The target is large ribosomal subunit protein bL9 from Helicobacter pylori.

Target sequence: MKILLLEDVKNLGKAGEVCEVKDGYGNNFLIANQKAKLATNEVINKYKAEAKKKAEKEALEKAQKLQMVETLQTITLTIHKKVGANGSLFGAITKEEITERLKEQHASLDLDKKDIELKHPIKSTGIYEIEVKLGSGVVGTFKIDVVAE

Starting minibinder sequence: SQEEIEKEIKETIRRIKRNSENLPAFIELVKESEHPEFKKQMMQIVMQTIIRIASLKIRLAELIAMQ

Structure prediction before any mutation:
């Protein structure tokens, strides 16, 4: 019987390949465990169409993330904080606070605190570059400007 | 200051380069697809990228004139 592999099968083939196998092995192991389907023209064409649609969706999502990198480059988030006599902030700025302030000033970005990379809480005034993990290996940055109240 | 203008020039050039490098890949995705909705969405991204490059080149000319 001819079968279309839905996943990689060791010593047989890769996902998307059509293989000829003995009917018992095909029916009782491959098809029964959803590792393959009978390789009709309809099944093959549907598989290829779905795989292409998935690949296009992933490519579009990555392109949108690369556009987000450009949007983030235009952003400087201003945070006003009280400072002590030594110039240190009365409270360190955490990624939670950055996320909250970002939602207030740039709600359309829809960023989560887990996406923000902050090695150490910010303890002084100045301009800081904040990294954002956007997924698919894409990293963006935006600026914060911490100013004394 | 002149130092701030030079820094902004370098950053603007970097952004032009990055967007110009992304553009061929976006165009290829439009050309390769047979799916109308995907082509439409990717074409919007292509157009946004072209417009951004043009805006950055205008900004670069302004910054050079400020030197």
């Amino acid at each position: 019987m001819k079968i279309l592999l839905l996943e990689d099968v060791k010593n047989l083939g890769k996902a998307g390949e059509v293989c000829e196998v003995k009917d018992g092995y095909g029916n009782n192991f491959l098809i029964a465990n959803q590792k393959a389907k009978l390789a009709t023209n309809e099944v093959i064409n549907k598989y290829k169409a779905e795989a292409k649609k998935k690949a296009e969706k992933e490519a579009l999502e990555k392109a949108q993330k690369l556009q987000m990198v450009e949007t983030l480059q235009t952003i400087t988030l201003t945070i006003h904080k009280k400072v002590g006599a030594n110039g240190s902030l009365f409270g360190a700025i955490t990624k939670e606070e950055i996320t909250e302030r970002l939602k207030e000033q740039h709600a359309s970005l829809d960023l989560d605190k887990k996406d923000i990379e902050l090695k150490h809480p910010i303890k002084s005034t100045g301009i800081y570059e904040i990294e954002v993990k956007l997924g698919s290996g894409v990293v963006g940055t935006f600026k914060i400007d911490v100013v004394a109240e | 200051s002149q130092e701030e203008i030079e820094k902004e020039i370098k950053e603007t050039i970097r952004r032009i380069k990055r967007n110009s490098e992304n553009l061929p890949a976006f165009i290829e995705l439009v050309k390769e697809s047979e799916h109308p909705e995907f082509k439409k969405q990717m074409m919007q991204i292509v157009m946004q990228t072209i417009i951004r490059i043009a805006s950055l080149k205008i900004r670069l000319a302004e910054l050079i004139a400020m030197q």

All structures and binding effects described here are computed, not measured.

## Mutant 1: R52→E

R52, on the binder's second helix, hydrogen-bonds to the target's Q67 and rests against its E70. With R52→E, predicted affinity decreases. The glutamate makes neither contact and puts a negative charge near E70, while the binder's I45 loses touch with Q67. Charge repulsion and the missing hydrogen bond probably both contribute.

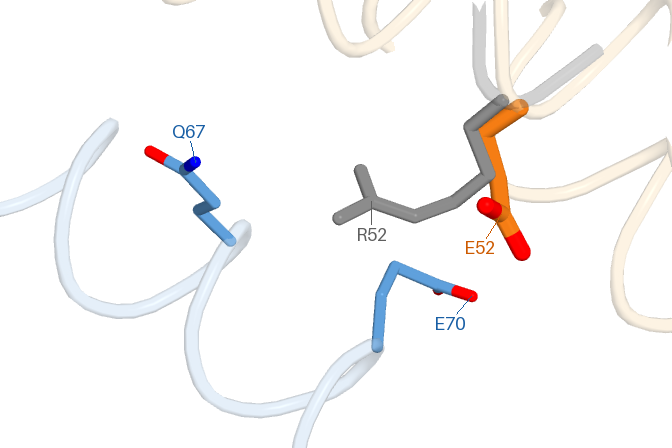
R52→E beside target Q67 and E70, with the old side chain in gray, the new one in orange and target residues in blue. Dashes in these pictures mark polar contacts in a single prediction; some don't hold up in repeat predictions, and the text doesn't count them.

## Mutant 2: H35→N

H35 sits in the loop between the binder's helices and only grazes the target's E56. H35→N ranks about level with the starting design and is not kept. Asparagine makes similarly faint contact, and although the binder's R15 now leans on target Q73, that brings no clear benefit.

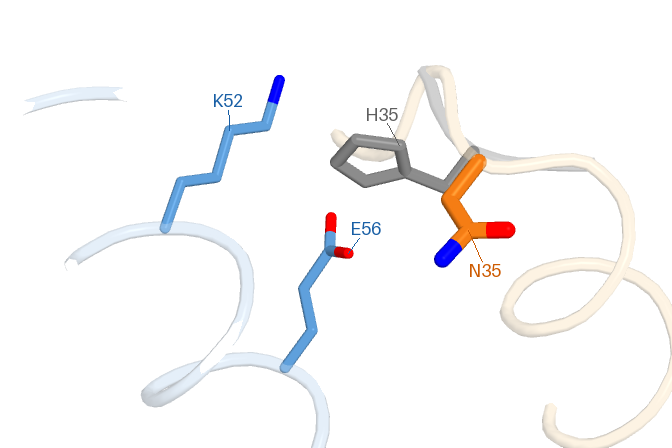
H35→N near target K52 and E56.

## Mutant 3: H35→S

H35→S replaces the same histidine, at the fringe of target E56, with a smaller polar residue. This mutant is superior by the score and becomes the best design so far. Serine hardly reaches E56 either, so the contacts do not explain the gain. It may simply suit the loop's shape better.

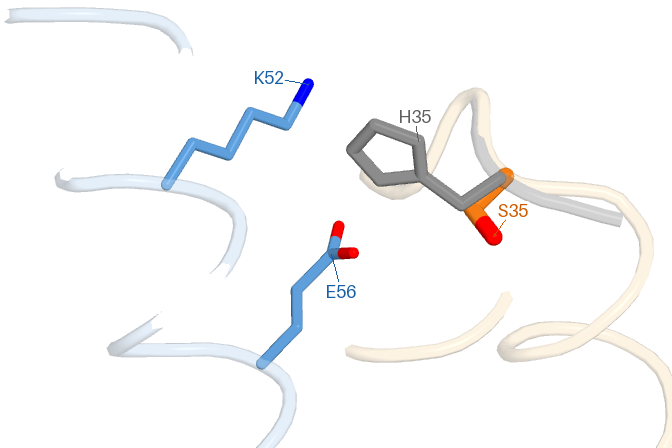
H35→S with target K52 and E56 alongside.

## Mutant 4: E11→T, M42→K, I45→L, R52→A

On the binder's first helix, E11 brushes target Q73. On the second, M42 lies against target L60 and A63, I45 against A63 and Q67, and R52 against Q67 and E70. Substituting all four is predicted to diminish binding sharply, and the mutant is dropped.

No reliable bound arrangement emerges. Lysine would bring charge onto a nonpolar patch, and alanine cannot supply arginine's hydrogen bond, but the blame cannot be assigned to any one substitution.

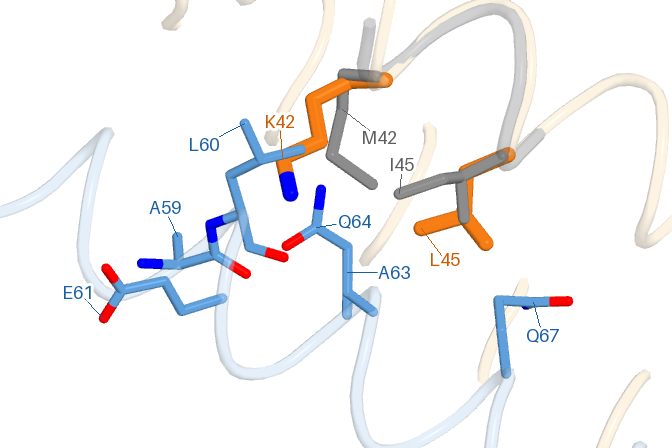
I45→L and M42→K, overlaid on the earlier design's pose, near target L60, A63, Q64 and Q67.

## Mutant 5: F38→Y

F38, early in the binder's second helix, presses its ring against the target's E56 and L60. F38→Y adds just a hydroxyl group. The mutant ranks far lower than the best design so far and is discarded.

Its placement on the target is uncertain, so the new contacts are unknown. Perhaps the hydroxyl has too little room, or is shielded from water without finding a hydrogen-bond partner.

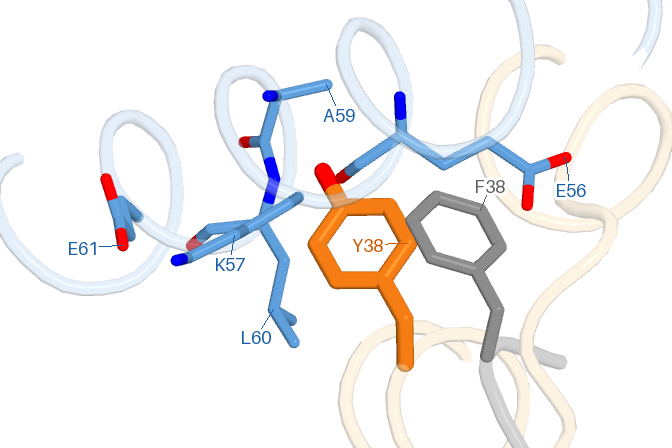
F38→Y, overlaid on the earlier design's pose, by target E56, K57, A59 and L60.

## Mutant 6: R15→L, E32→L, F38→M, I45→T

The binder's R15 forms a salt bridge with target E70 and touches Q73, while E32 skims target K52. F38 covers the target's E56 and L60, and I45 its A63 and Q67. Predicted affinity decreases steeply with these four substitutions, and none is kept.

The model finds no convincing complex. Losing the aromatic ring and making position 45 smaller and more polar could weaken the nonpolar contact, though these effects cannot be separated from the others.

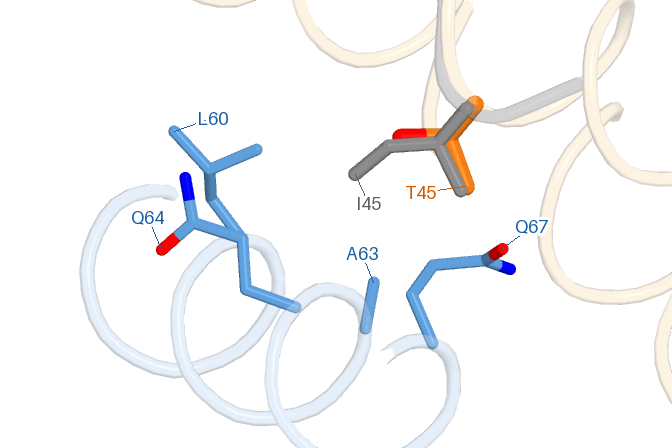
I45→T, overlaid on the earlier design's pose, facing target L60, A63, Q64 and Q67.

## Mutant 7: A54→G

A54, on the binder's second helix, has no consistent contact with the target. A54→G is predicted to boost binding, giving a new best design so far.

Glycine makes no steady contact either, and the binder's T49 loses its hydrogen bond to target Q67. The contacts offer no explanation, and since glycine usually destabilizes helices, this is a poor basis for a general rule.

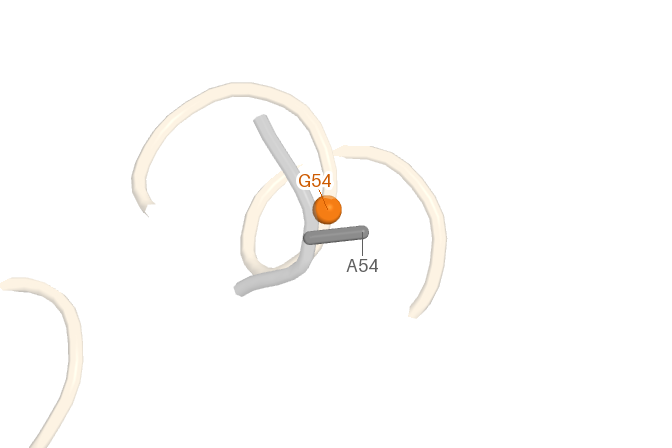
A54→G, with no target residue close enough to draw.

## Mutant 8: E34→D, M47→Q, I50→K, S55→A

E34, in the binder's loop, lightly touches target K52 and E56. M47, I50 and S55, on the second helix, have no lasting contact with the target. The combined mutant ranks higher, and all four substitutions are carried forward.

D34 forms a salt bridge with target K52. The binder's E32 also gains a backbone hydrogen bond to that lysine, and M42 gains contact with target L60. The other three new residues stay clear of the target. The shorter acid may position the loop well, or shedding nonpolar side chains outside the interface may help, but no substitution is isolated here.

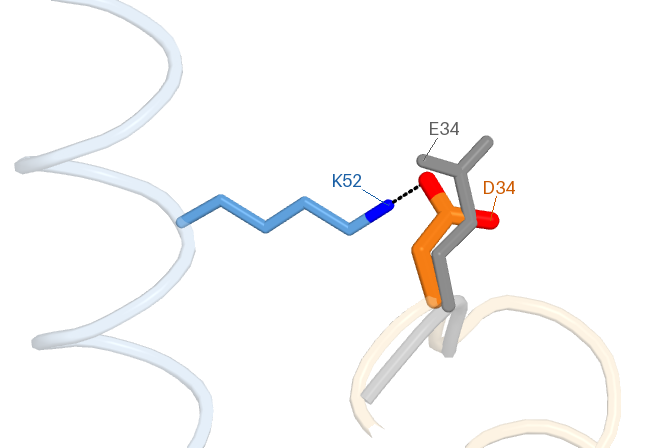
E34→D next to target K52.

## Mutant 9: E32→I

E32, at the end of the binder's first helix, hydrogen-bonds to target K52 through its backbone. E32→I is predicted to be harmless but brings no gain, so glutamate stays. Isoleucine makes only glancing contact with K52, which suggests that the hydrogen bond contributes little.

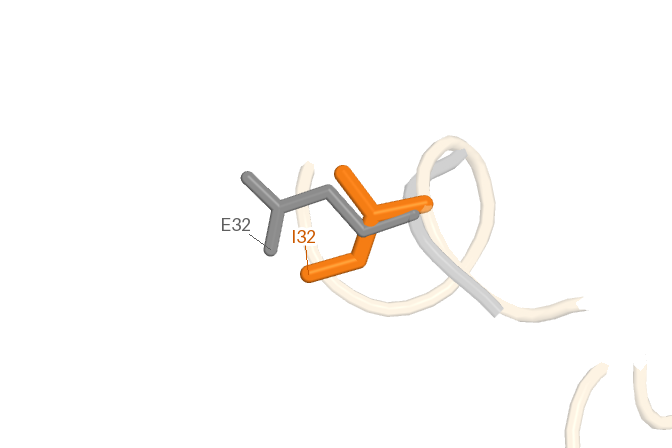
E32→I, with no target residue near enough to appear.

## Mutant 10: R18→K, N19→D, F38→L, Q41→L

The binder's R18 and N19 both engage target E70, through a salt bridge and a hydrogen bond respectively. F38 and Q41 lie against target L60, with F38 also reaching E56. This mutant is far inferior by the score and is set aside.

It has no dependable bound pose. Aspartate would put a negative charge beside E70, and leucine lacks phenylalanine's broad, flat face. Either could matter, as could the other two substitutions.

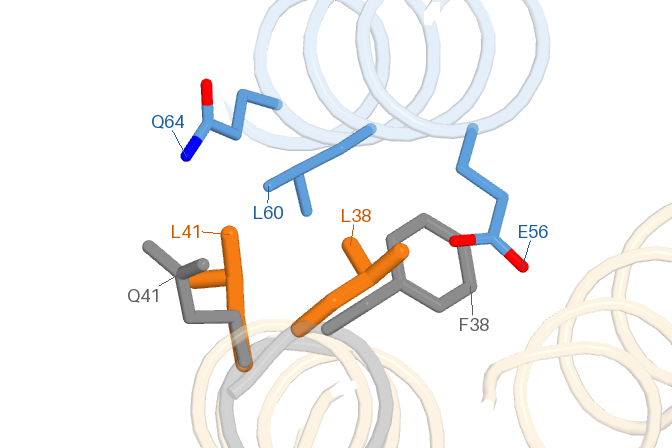
F38→L and Q41→L, overlaid on the earlier design's pose, near target E56, L60 and Q64.

## Mutant 11: D34→S

D34 makes the binder loop's salt bridge to target K52. With D34→S, predicted affinity is essentially unchanged, and aspartate is retained. Serine only brushes K52 and E56, so the bridge appears dispensable, as exposed charge pairs often are. That argues against crediting it alone for the gain in mutant 8.

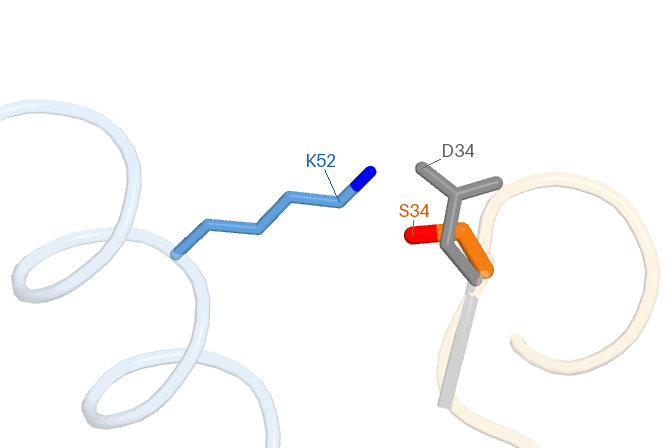
D34→S beside target K52.

## Mutant 12: N19→H, S33→P, F38→L, I45→T

The binder's N19 hydrogen-bonds to target E70, and S33, in the loop, to target E56. F38 rests on the target's E56 and L60, and I45 on its A63, Q64 and Q67. Together the substitutions are predicted to be very harmful, and they go no further.

The binder cannot be placed with confidence. Proline removes the serine hydroxyl and constrains the loop, while positions 38 and 45 both lose nonpolar bulk. Their individual costs remain unknown.

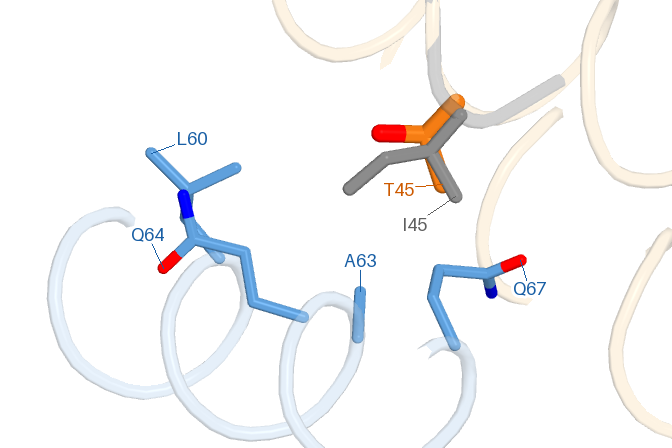
I45→T, overlaid on the earlier design's pose, among target L60, A63, Q64 and Q67.

## Mutant 13: R15→N

R15, on the binder's first helix, pairs with target E70 and lies against Q73. R15→N ranks about the same as the best design so far and is not adopted.

Asparagine loses the salt bridge and scarcely reaches Q73, while the binder's E11 picks up a salt bridge with target K143. That may compensate, or the binder's R18, N19 and R52 may already satisfy E70.

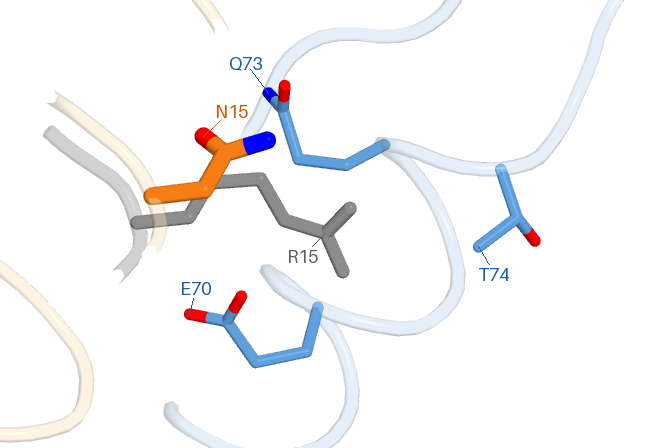
R15→N near target E70, Q73 and T74.

## Mutant 14: E11→D

In the best design so far, the binder's E11 makes only marginal contact with target Q73. E11→D keeps the charge on a shorter side chain. It is predicted to be neutral and is not kept. Aspartate has no steady target contact, but there was probably little to lose.

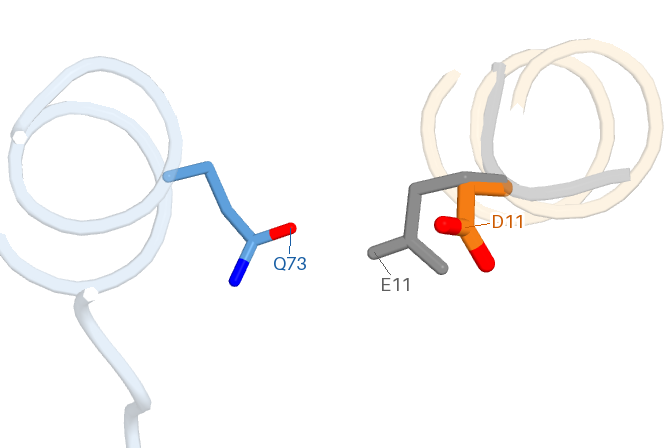
E11→D and target Q73.

## Mutant 15: E11→H

E11→H puts a polar ring in place of the glutamate that grazes target Q73. Predicted affinity holds steady, so E11 remains. Histidine does hydrogen-bond to Q73, but at this exposed edge the bond may be worth little more than those it replaces with water.

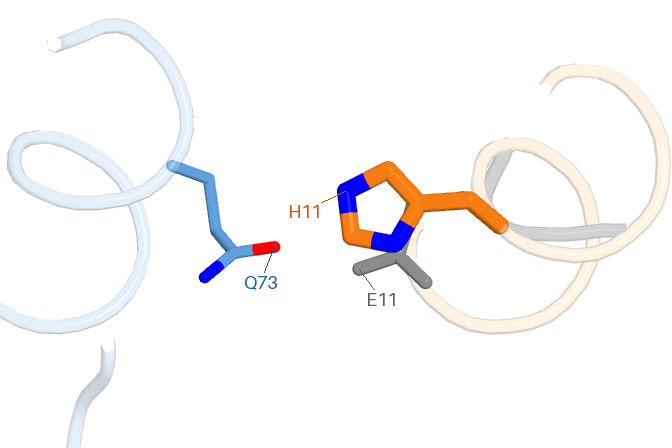
E11→H alongside target Q73.

## Mutant 16: E11→L

E11→L makes the same binder position, just within reach of target Q73, nonpolar. The mutant is comparable by the score and is not carried forward. Leucine also only skims Q73. With acidic, polar and nonpolar residues all faring alike, this position seems to matter little.

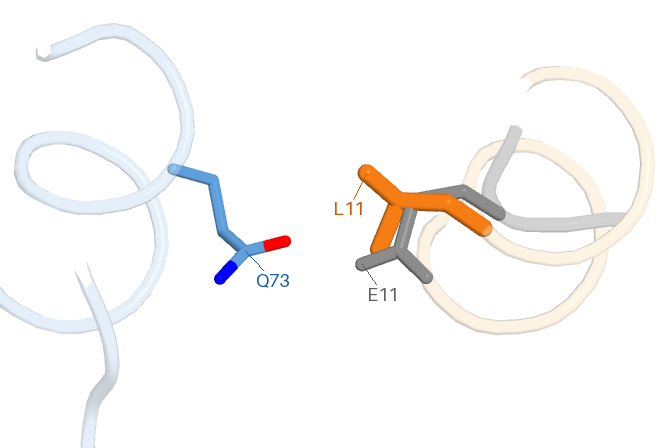
E11→L opposite target Q73.

## Mutant 17: F26→V, S33→E, D34→H, I45→V

F26, on the binder's first helix, covers target A63 and L66, and I45 meets the target's A63, Q64 and Q67. In the loop, S33 hydrogen-bonds to target E56 and D34 pairs with target K52. The mutant ranks much lower and is not kept.

V26 has no steady target contact, and V45 no longer reaches Q64. The binder's L29 also leaves target A59, and E32 loses its bond to K52. Other contacts appear: E33 bonds to K52 through its backbone, H34 lies against K52 and E56, H34 and S35 hydrogen-bond to E56, and F38 reaches A59. A plausible reading is that added loop contacts cannot repay the lost packing along the helices, though no substitution is tested alone.

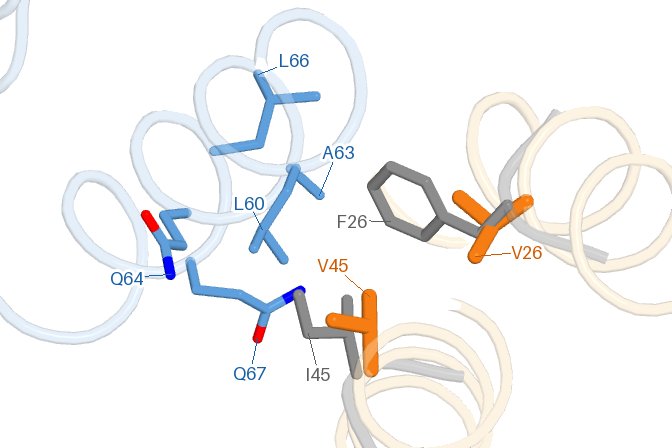
I45→V and F26→V facing target L60, A63, Q64, L66 and Q67.

## The best design overall

Mutant 8 is the best overall, carrying E34→D, H35→S, M47→Q, I50→K, A54→G and S55→A. It ranks far higher than the starting design, and its interface is predicted with confidence.

Final sequence: SQEEIEKEIKETIRRIKRNSENLPAFIELVKESDSPEFKKQMMQIVQQTKIRIGALKIRLAELIAMQ

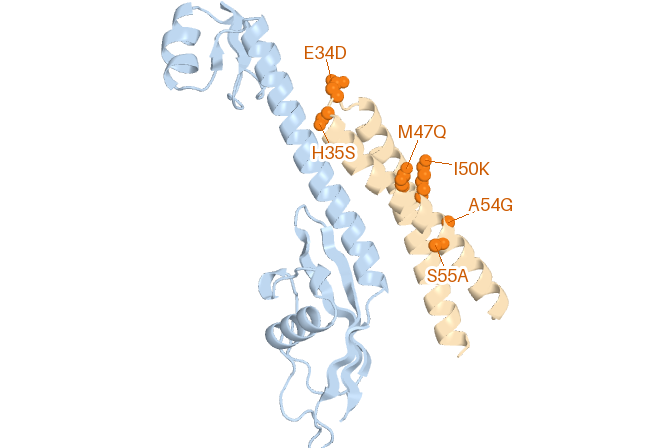
The whole final complex, with the target in pale blue, the binder in pale orange and side chains that differ from the start as orange spheres.

## What this target wants

The predictions favor a binder that covers the target's helical strip of A59, L60, A63 and L66 with large nonpolar side chains. The binder's F26, L29, F38, M42 and I45 do this, with Q41 alongside. The evidence is clearest for phenylalanine at 38, where even tyrosine is predicted to be very harmful. Shrinking 26 or 45, or putting a charge at 42, also looks risky, though these were tried only in combinations.

Around target Q67 and E70, the predictions favor positive charges and hydrogen-bond donors, supplied by the binder's R18, N19 and R52. Acids are best avoided here, most clearly at binder position 52. R15 joins this group but appears replaceable.

In the binder's loop, the models keep S33 bonded to target E56 and prefer serine to histidine or asparagine at 35. Positions 11, 32 and 34 tolerate the single substitutions tried, and gaining or losing a polar contact there makes little predicted difference. The predicted gains all come from the loop or from positions outside the interface, with the residues of the nonpolar core left in place.